Changes to a minibinder against Bacteroidota 6-phosphofructokinase

The target was 6-phosphofructokinase from Bacteroidota.

Target sequence: MSNIKKIAVLTSGGDAPGMNAGIRAVVRAGIYNNLEVFGVRRGYDGLVNGEIIPMDAKSVANIIQRGGTILKTARSEAFKTIEGRKQAYENLRSHGIDAMVVIGGDGTFTGASKFIEEFDFPIIGLPGTIDNDWPAQTSLLAMIQPLIQLSKP

Starting binder sequence: EIEEPELELTEEMTADEIIELAAENRFTYPVENPDGSTEEYELFNEDMIAEYRIIKAFLTVENFIELVRDDIEDFREFIEEIREERRRQ

All structures and effects on binding were computed predictions, and none was measured in the lab.

Trial 1. The binder changes M48→V + L67→E + D71→Q left predicted binding about the same. E67 stayed against target R28 and Y32, adding salt bridges to target R24 and R28, while Q71 gave up the bridges that D71 had made to those arginines. V48 rested on target I64 as methionine had. Elsewhere, binder D70 and D74 gained salt bridges and E51 lost one, so the charge pairing seemed to have been redistributed without net benefit. The starting design remained the current lead.

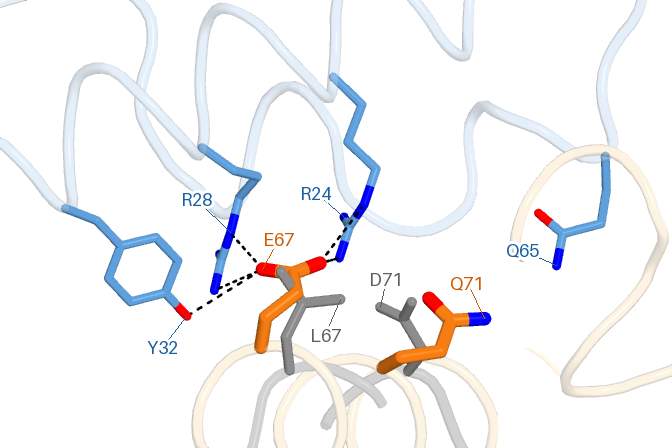
L67→E + D71→Q with target R24, R28, Y32 and Q65, showing old side chains in gray, new ones in orange and target residues in blue. Here and below, any dashes link polar atoms that lie close in one sampled model; some don't hold up in repeat predictions, and the text doesn't count them.

Trial 2. Y41→L + M48→W + R53→L + F75→Y was predicted to weaken binding. Binder R53 had hydrogen-bonded to target N132, M48 had lain against target I64, and F75 and, marginally, Y41 had touched target Q65. The variant could not be placed reliably, so the loss of a polar side chain at 53 and the bulk of tryptophan at 48 were only possible causes.

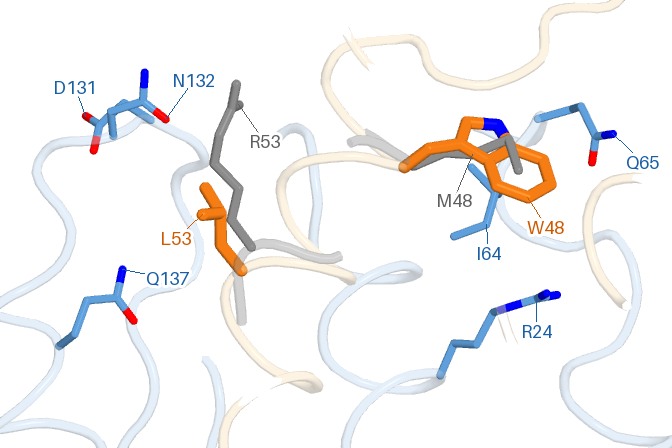
M48→W + R53→L with target R24, I64, Q65 and N132.

Trial 3. E51→Q + F58→D + D70→E was predicted to strengthen binding, and all three changes entered the current lead. Binder F58 had leaned on target A29, L141 and Q145. D58 added hydrogen bonds to target N33, S139 and the backbone of L140 and L141, suggesting that this apparently greasy site offered backbone amides suited to a carboxylate. Q51 exchanged its salt bridges for a hydrogen bond to target R24, while E70 paired with target R28, which binder D71 released. The gain could not be assigned to any one change.

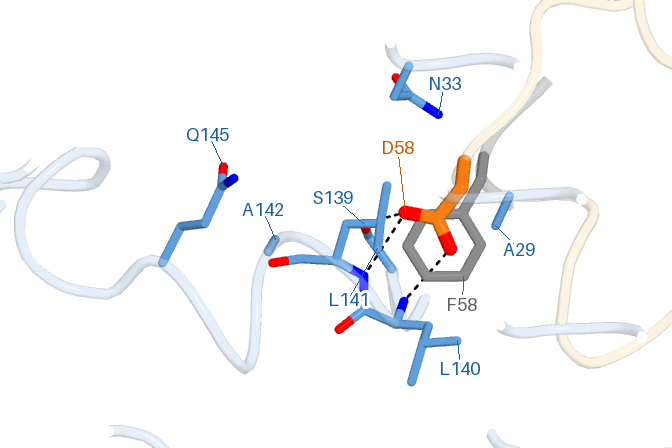
F58→D with target A29, N33, S139, L140, L141 and Q145.

Trial 4. Predicted binding weakened with E42→N + E70→S. Binder position 42 only grazed target Q65 before and after. S70 lost the salt bridge to target R28, and binder Q51 lost its hydrogen bond to target R24. Poorer engagement of these arginines was the likeliest explanation.

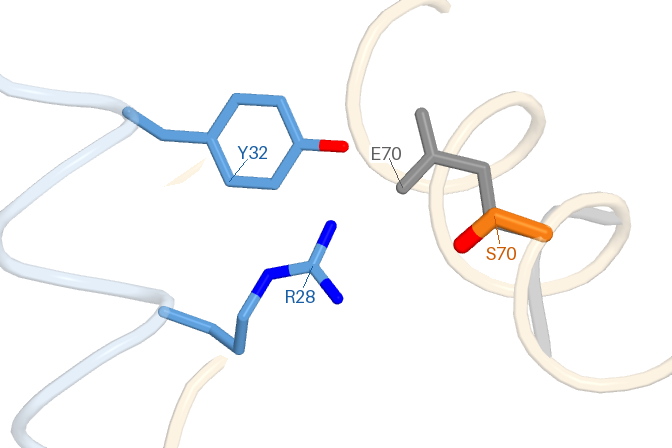
E70→S with target R28 and Y32.

Trial 5. D47→S + Q51→D + D58→L was predicted to weaken binding greatly. L58 still touched target A29, L140 and L141 but made none of the aspartate's hydrogen bonds. D51 formed a salt bridge with target R24 while losing contact with target A25 and I64, and S47 had no stable partner. The binder shifted, and the new charge pair apparently could not offset the losses.

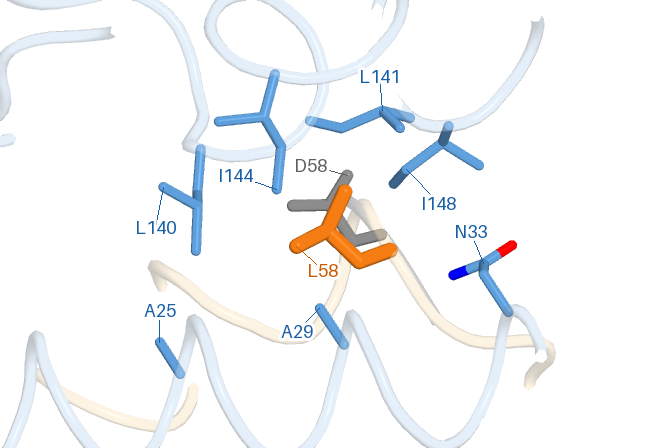
D58→L with target A29, N33, L140, L141 and I144.

Trial 6. With A50→L + D58→G + L67→V, predicted binding was far weaker, and no dependable bound arrangement emerged. Glycine could not supply the side-chain hydrogen bonds of binder D58 and may also have loosened the helix. The other changes altered residues that had sat against target I130 (binder A50) and target R28 and Y32 (binder L67), so either could have contributed.

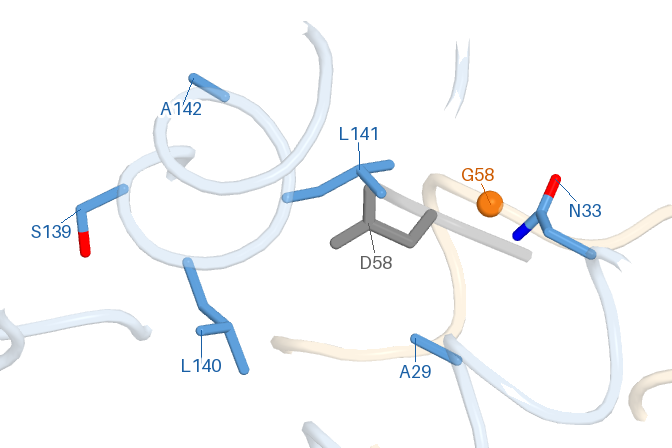
D58→G with target A29, N33, S139, L140 and L141.

Trial 7. D47→E + Q51→D + I54→N + D58→Y brought a large drop in predicted binding. Binder I54 had nestled against target A25, I130 and W134, a nonpolar patch probably ill suited to asparagine. Tyrosine at 58 was unlikely to reproduce the compact hydrogen bonding of aspartate. Both readings rested on the old contacts, since the variant's placement was uncertain.

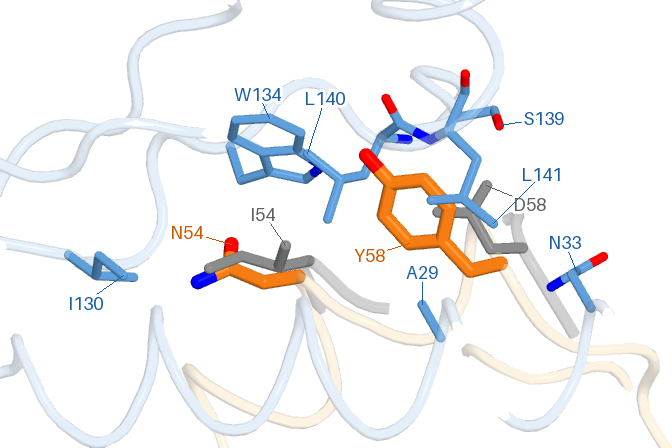
D58→Y + I54→N laid onto the earlier design's pose, with target I130, W134, S139, L140 and L141.

Trial 8. E42→H + D47→L + L59→W + F78→E was predicted to weaken binding sharply. Binder E42 and D47 had made only glancing contacts, whereas L59 had lain on target A29 and Y32, and F78 across target N62, Q65 and R66. Crowding at 59 or losing the ring at 78 might have mattered, but there was no trustworthy model of the complex to check.

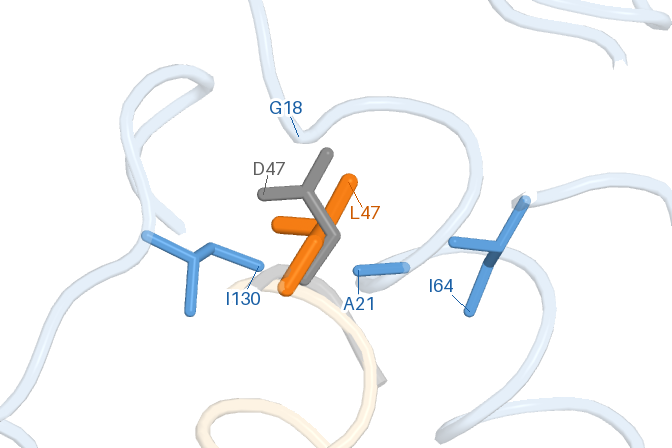
D47→L laid onto the earlier design's pose, with target G18, A21, I64 and I130.

Trial 9. After E66→Y + F75→I, predicted binding fell steeply and the binder's position became uncertain. Binder E66 had only brushed target Y32, and F75 had rested on target Q65. These modest contacts did not explain so large a loss.

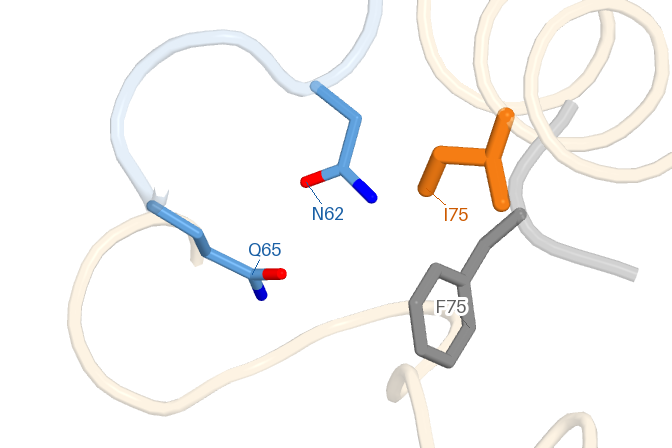
F75→I with target N62 and Q65.

Trial 10. D47→S + Q51→D + D74→E was predicted to make binding much weaker, with no clear docking arrangement. Binder Q51 had hydrogen-bonded to target R24 and touched target A21, A25 and I64, while D74 had made a backbone hydrogen bond with target N62. The changes at 47 and 51 repeated those of trial 5 with D58 intact, hinting that the earlier loss was not due to position 58 alone.

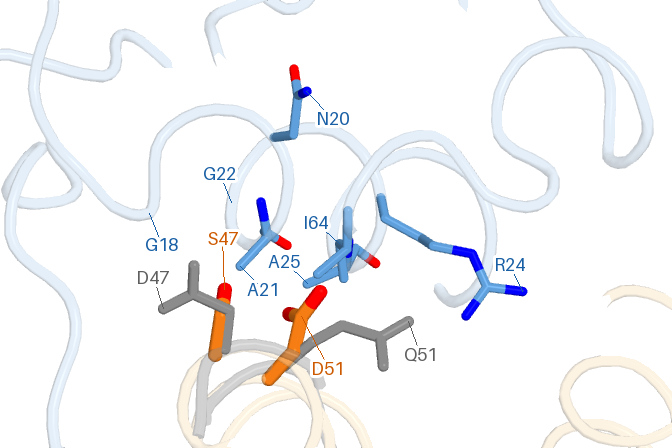
Q51→D + D47→S laid onto the earlier design's pose, with target G18, A21, R24, A25 and I64.

Trial 11. D16→S + D74→N was predicted to strengthen binding, and both changes were carried into the current lead. Binder position 16 had no lasting target contact in either form, and N74 kept the backbone hydrogen bond with target N62. Binder M48 gained contact with target R24, while Q51 lost contact with target A25. These small differences did not account for the gain, though removing two negative charges may have played a part.

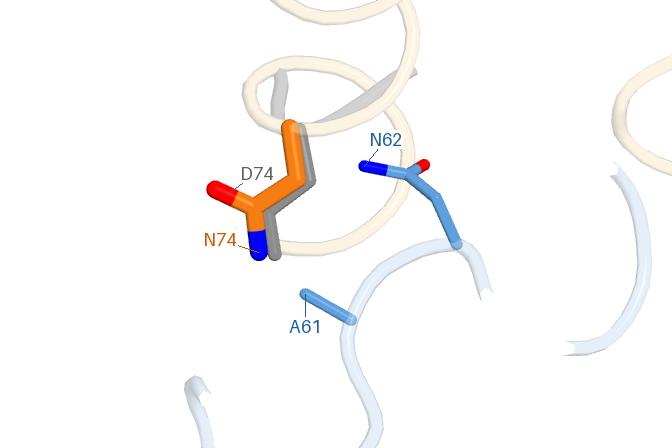
D74→N with target A61 and N62.

Trial 12. Q51→D + I54→N + E70→A + N74→D weakened predicted binding severely. The set shortened binder residue 51, put a polar group where I54 had met target A25, I130 and W134, removed the acid paired with target R28, and reversed one change from trial 11. The complex was too uncertain to separate these effects.

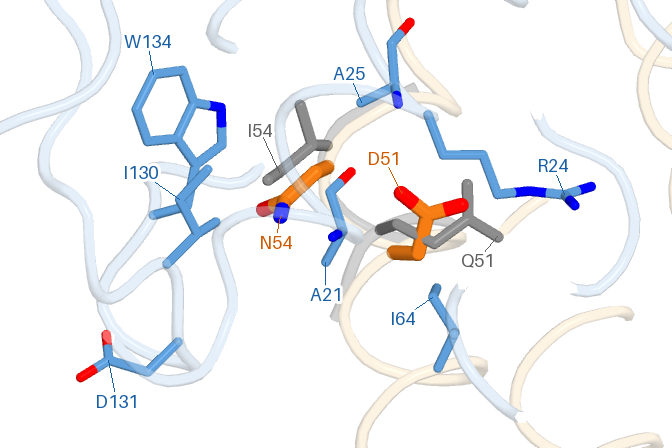
I54→N + Q51→D laid onto the earlier design's pose, with target A21, R24, A25, I130 and W134.

Trial 13. E4→L + D47→A + M48→F + A50→M strengthened predicted binding, and this variant became the current lead. Where A50 had scarcely reached target I130, M50 lay against both T129 and I130. F48 stayed on target I64, A47 skimmed target P17, A21, I64 and I130, and L4 made no stable contact. Removing a charge and extending a nonpolar side chain plausibly suited this largely hydrophobic surface, though no change was tested alone. Binder E66 also gained a hydrogen bond to target Y32, while I54 lost contact with target I130.

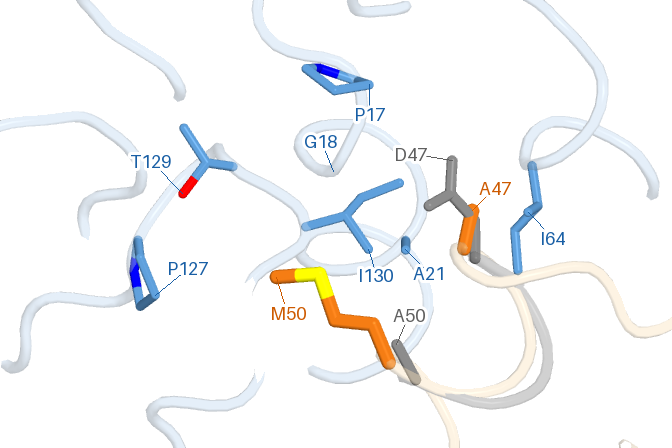
A50→M + D47→A with target P17, A21, I64, T129 and I130.

Trial 14. Q51→N + F75→M was predicted to weaken binding by a wide margin. N51 still hydrogen-bonded to target R24 and added a bond to the backbone of target A21, but no longer lay against target R24 and A25. The binder shifted, and its E66 lost the bond to target Y32. Position 75 remained peripheral, which pointed to the shorter reach at 51, although an effect of M75 on the binder's fold could not be excluded.

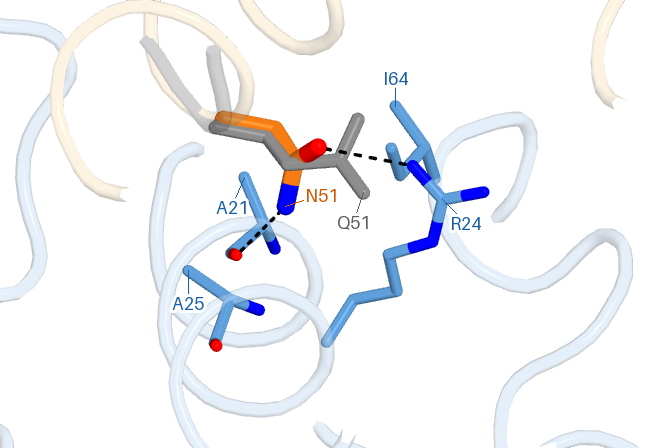
Q51→N with target A21, R24, A25 and I64.

Trial 15. With E46→D + A47→S + M50→E + E70→F, binding was predicted to be far weaker. Binder positions 46 and 50 both lost their hold on target I130, and S47 met target P135 as the binder docked differently. F70 touched target R28, A29, Y32 and L141 but could not form the salt bridge. Its new contacts apparently did not make up for those abandoned.

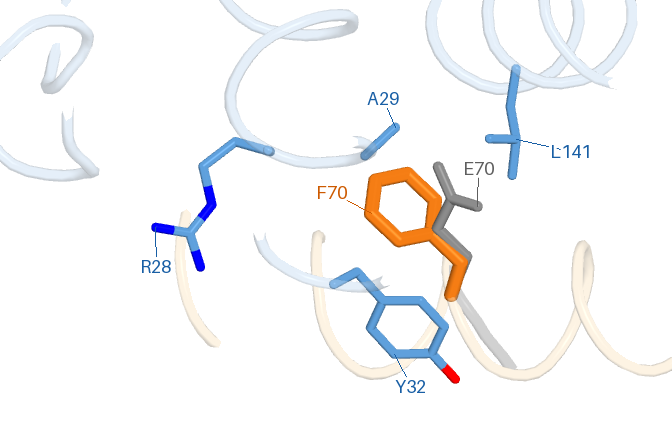
E70→F with target R28, A29, Y32 and L141, the old binder laid onto the new pose.

Trial 16. A47→S + D58→E + F78→E caused a large loss of predicted binding and left the bound arrangement unresolved. E58 kept the charge, but its extra methylene may have carried the carboxylate past target S139 and the adjoining backbone. Binder F78 had rested on target N62 and Q65, so its replacement, shared with trial 8, was another candidate.

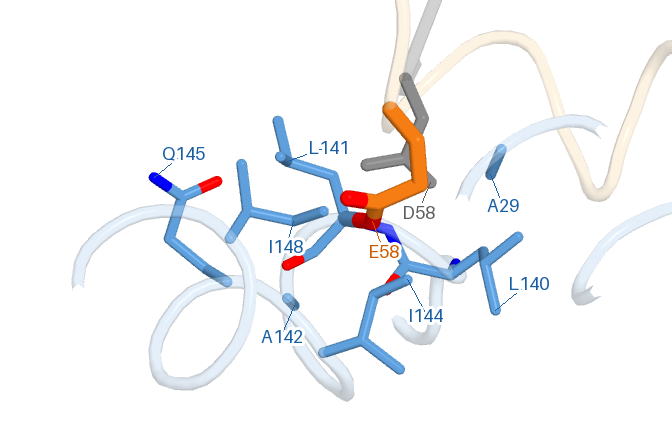
D58→E with target A29, L140, L141, A142 and I144.

Trial 17. I55→Q + D58→L was predicted to weaken binding greatly. Binder I55 had fitted against target A25, R28 and A29, whereas Q55 kept only A25, adding a hydrogen bond to its backbone. L58 touched target A29 and I144 and lost the bonds to target N33, S139, L140 and L141. As in trial 5, nonpolar contact seemed a poor substitute for that network.

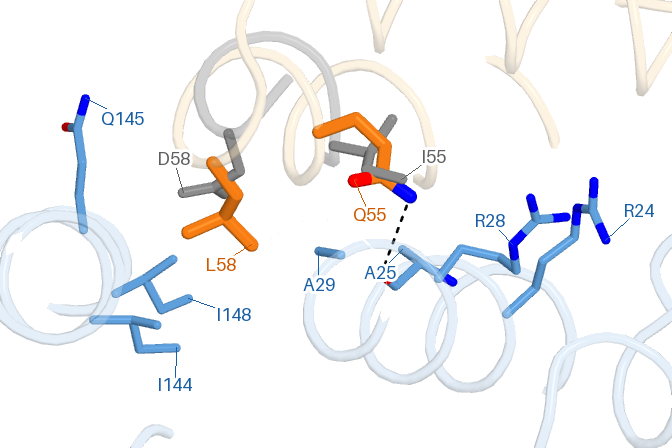
D58→L + I55→Q with target A25, R28, A29 and I144.

The best design came from trial 13 and was predicted to bind far more strongly than the starting binder. It carried E4→L + D16→S + D47→A + M48→F + A50→M + E51→Q + F58→D + D70→E + D74→N, and its interface was modelled with confidence.

Final binder sequence: EIELPELELTEEMTASEIIELAAENRFTYPVENPDGSTEEYELFNEAFIMQYRIIKADLTVENFIELVREDIENFREFIEEIREERRRQ

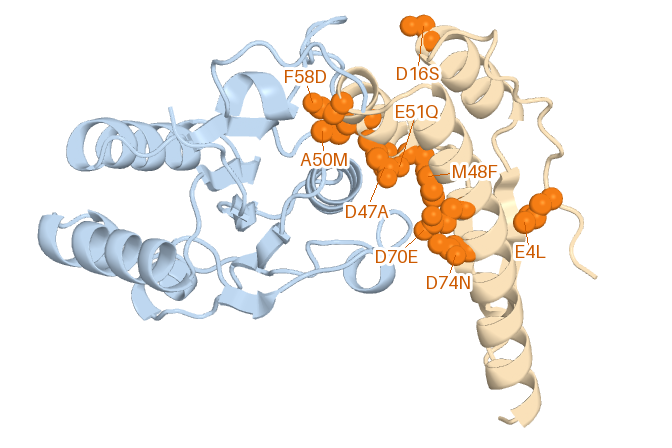
The final complex, with the target in pale blue, the binder in pale orange and side chains that differ from the start as orange spheres.

The predictions favored an interface carried by the binder's second and third helices, although every preference was inferred from combined changes. On the second helix, they favored aspartate at 58 to hydrogen-bond with target S139 and the backbone of L140 and L141, and glutamine at 51, long enough both to bond to target R24 and to lie against it. Nonpolar side chains suited the surrounding binder positions: a small A47, F48 on target I64, M50 on target T129 and I130, I54 on target A25 and W134, and I55 on target A25, R28 and A29.

On the third helix, the predictions favored acids at 70 and 71 for target R28 and R24, E66 for target Y32, and a neutral N74 and aromatic F78 near target N62. They disfavored sets that replaced binder D58, even with glutamate, shortened residue 51, made 54 or 55 polar, removed the acid at 70, replaced F75 or put glutamate at 78.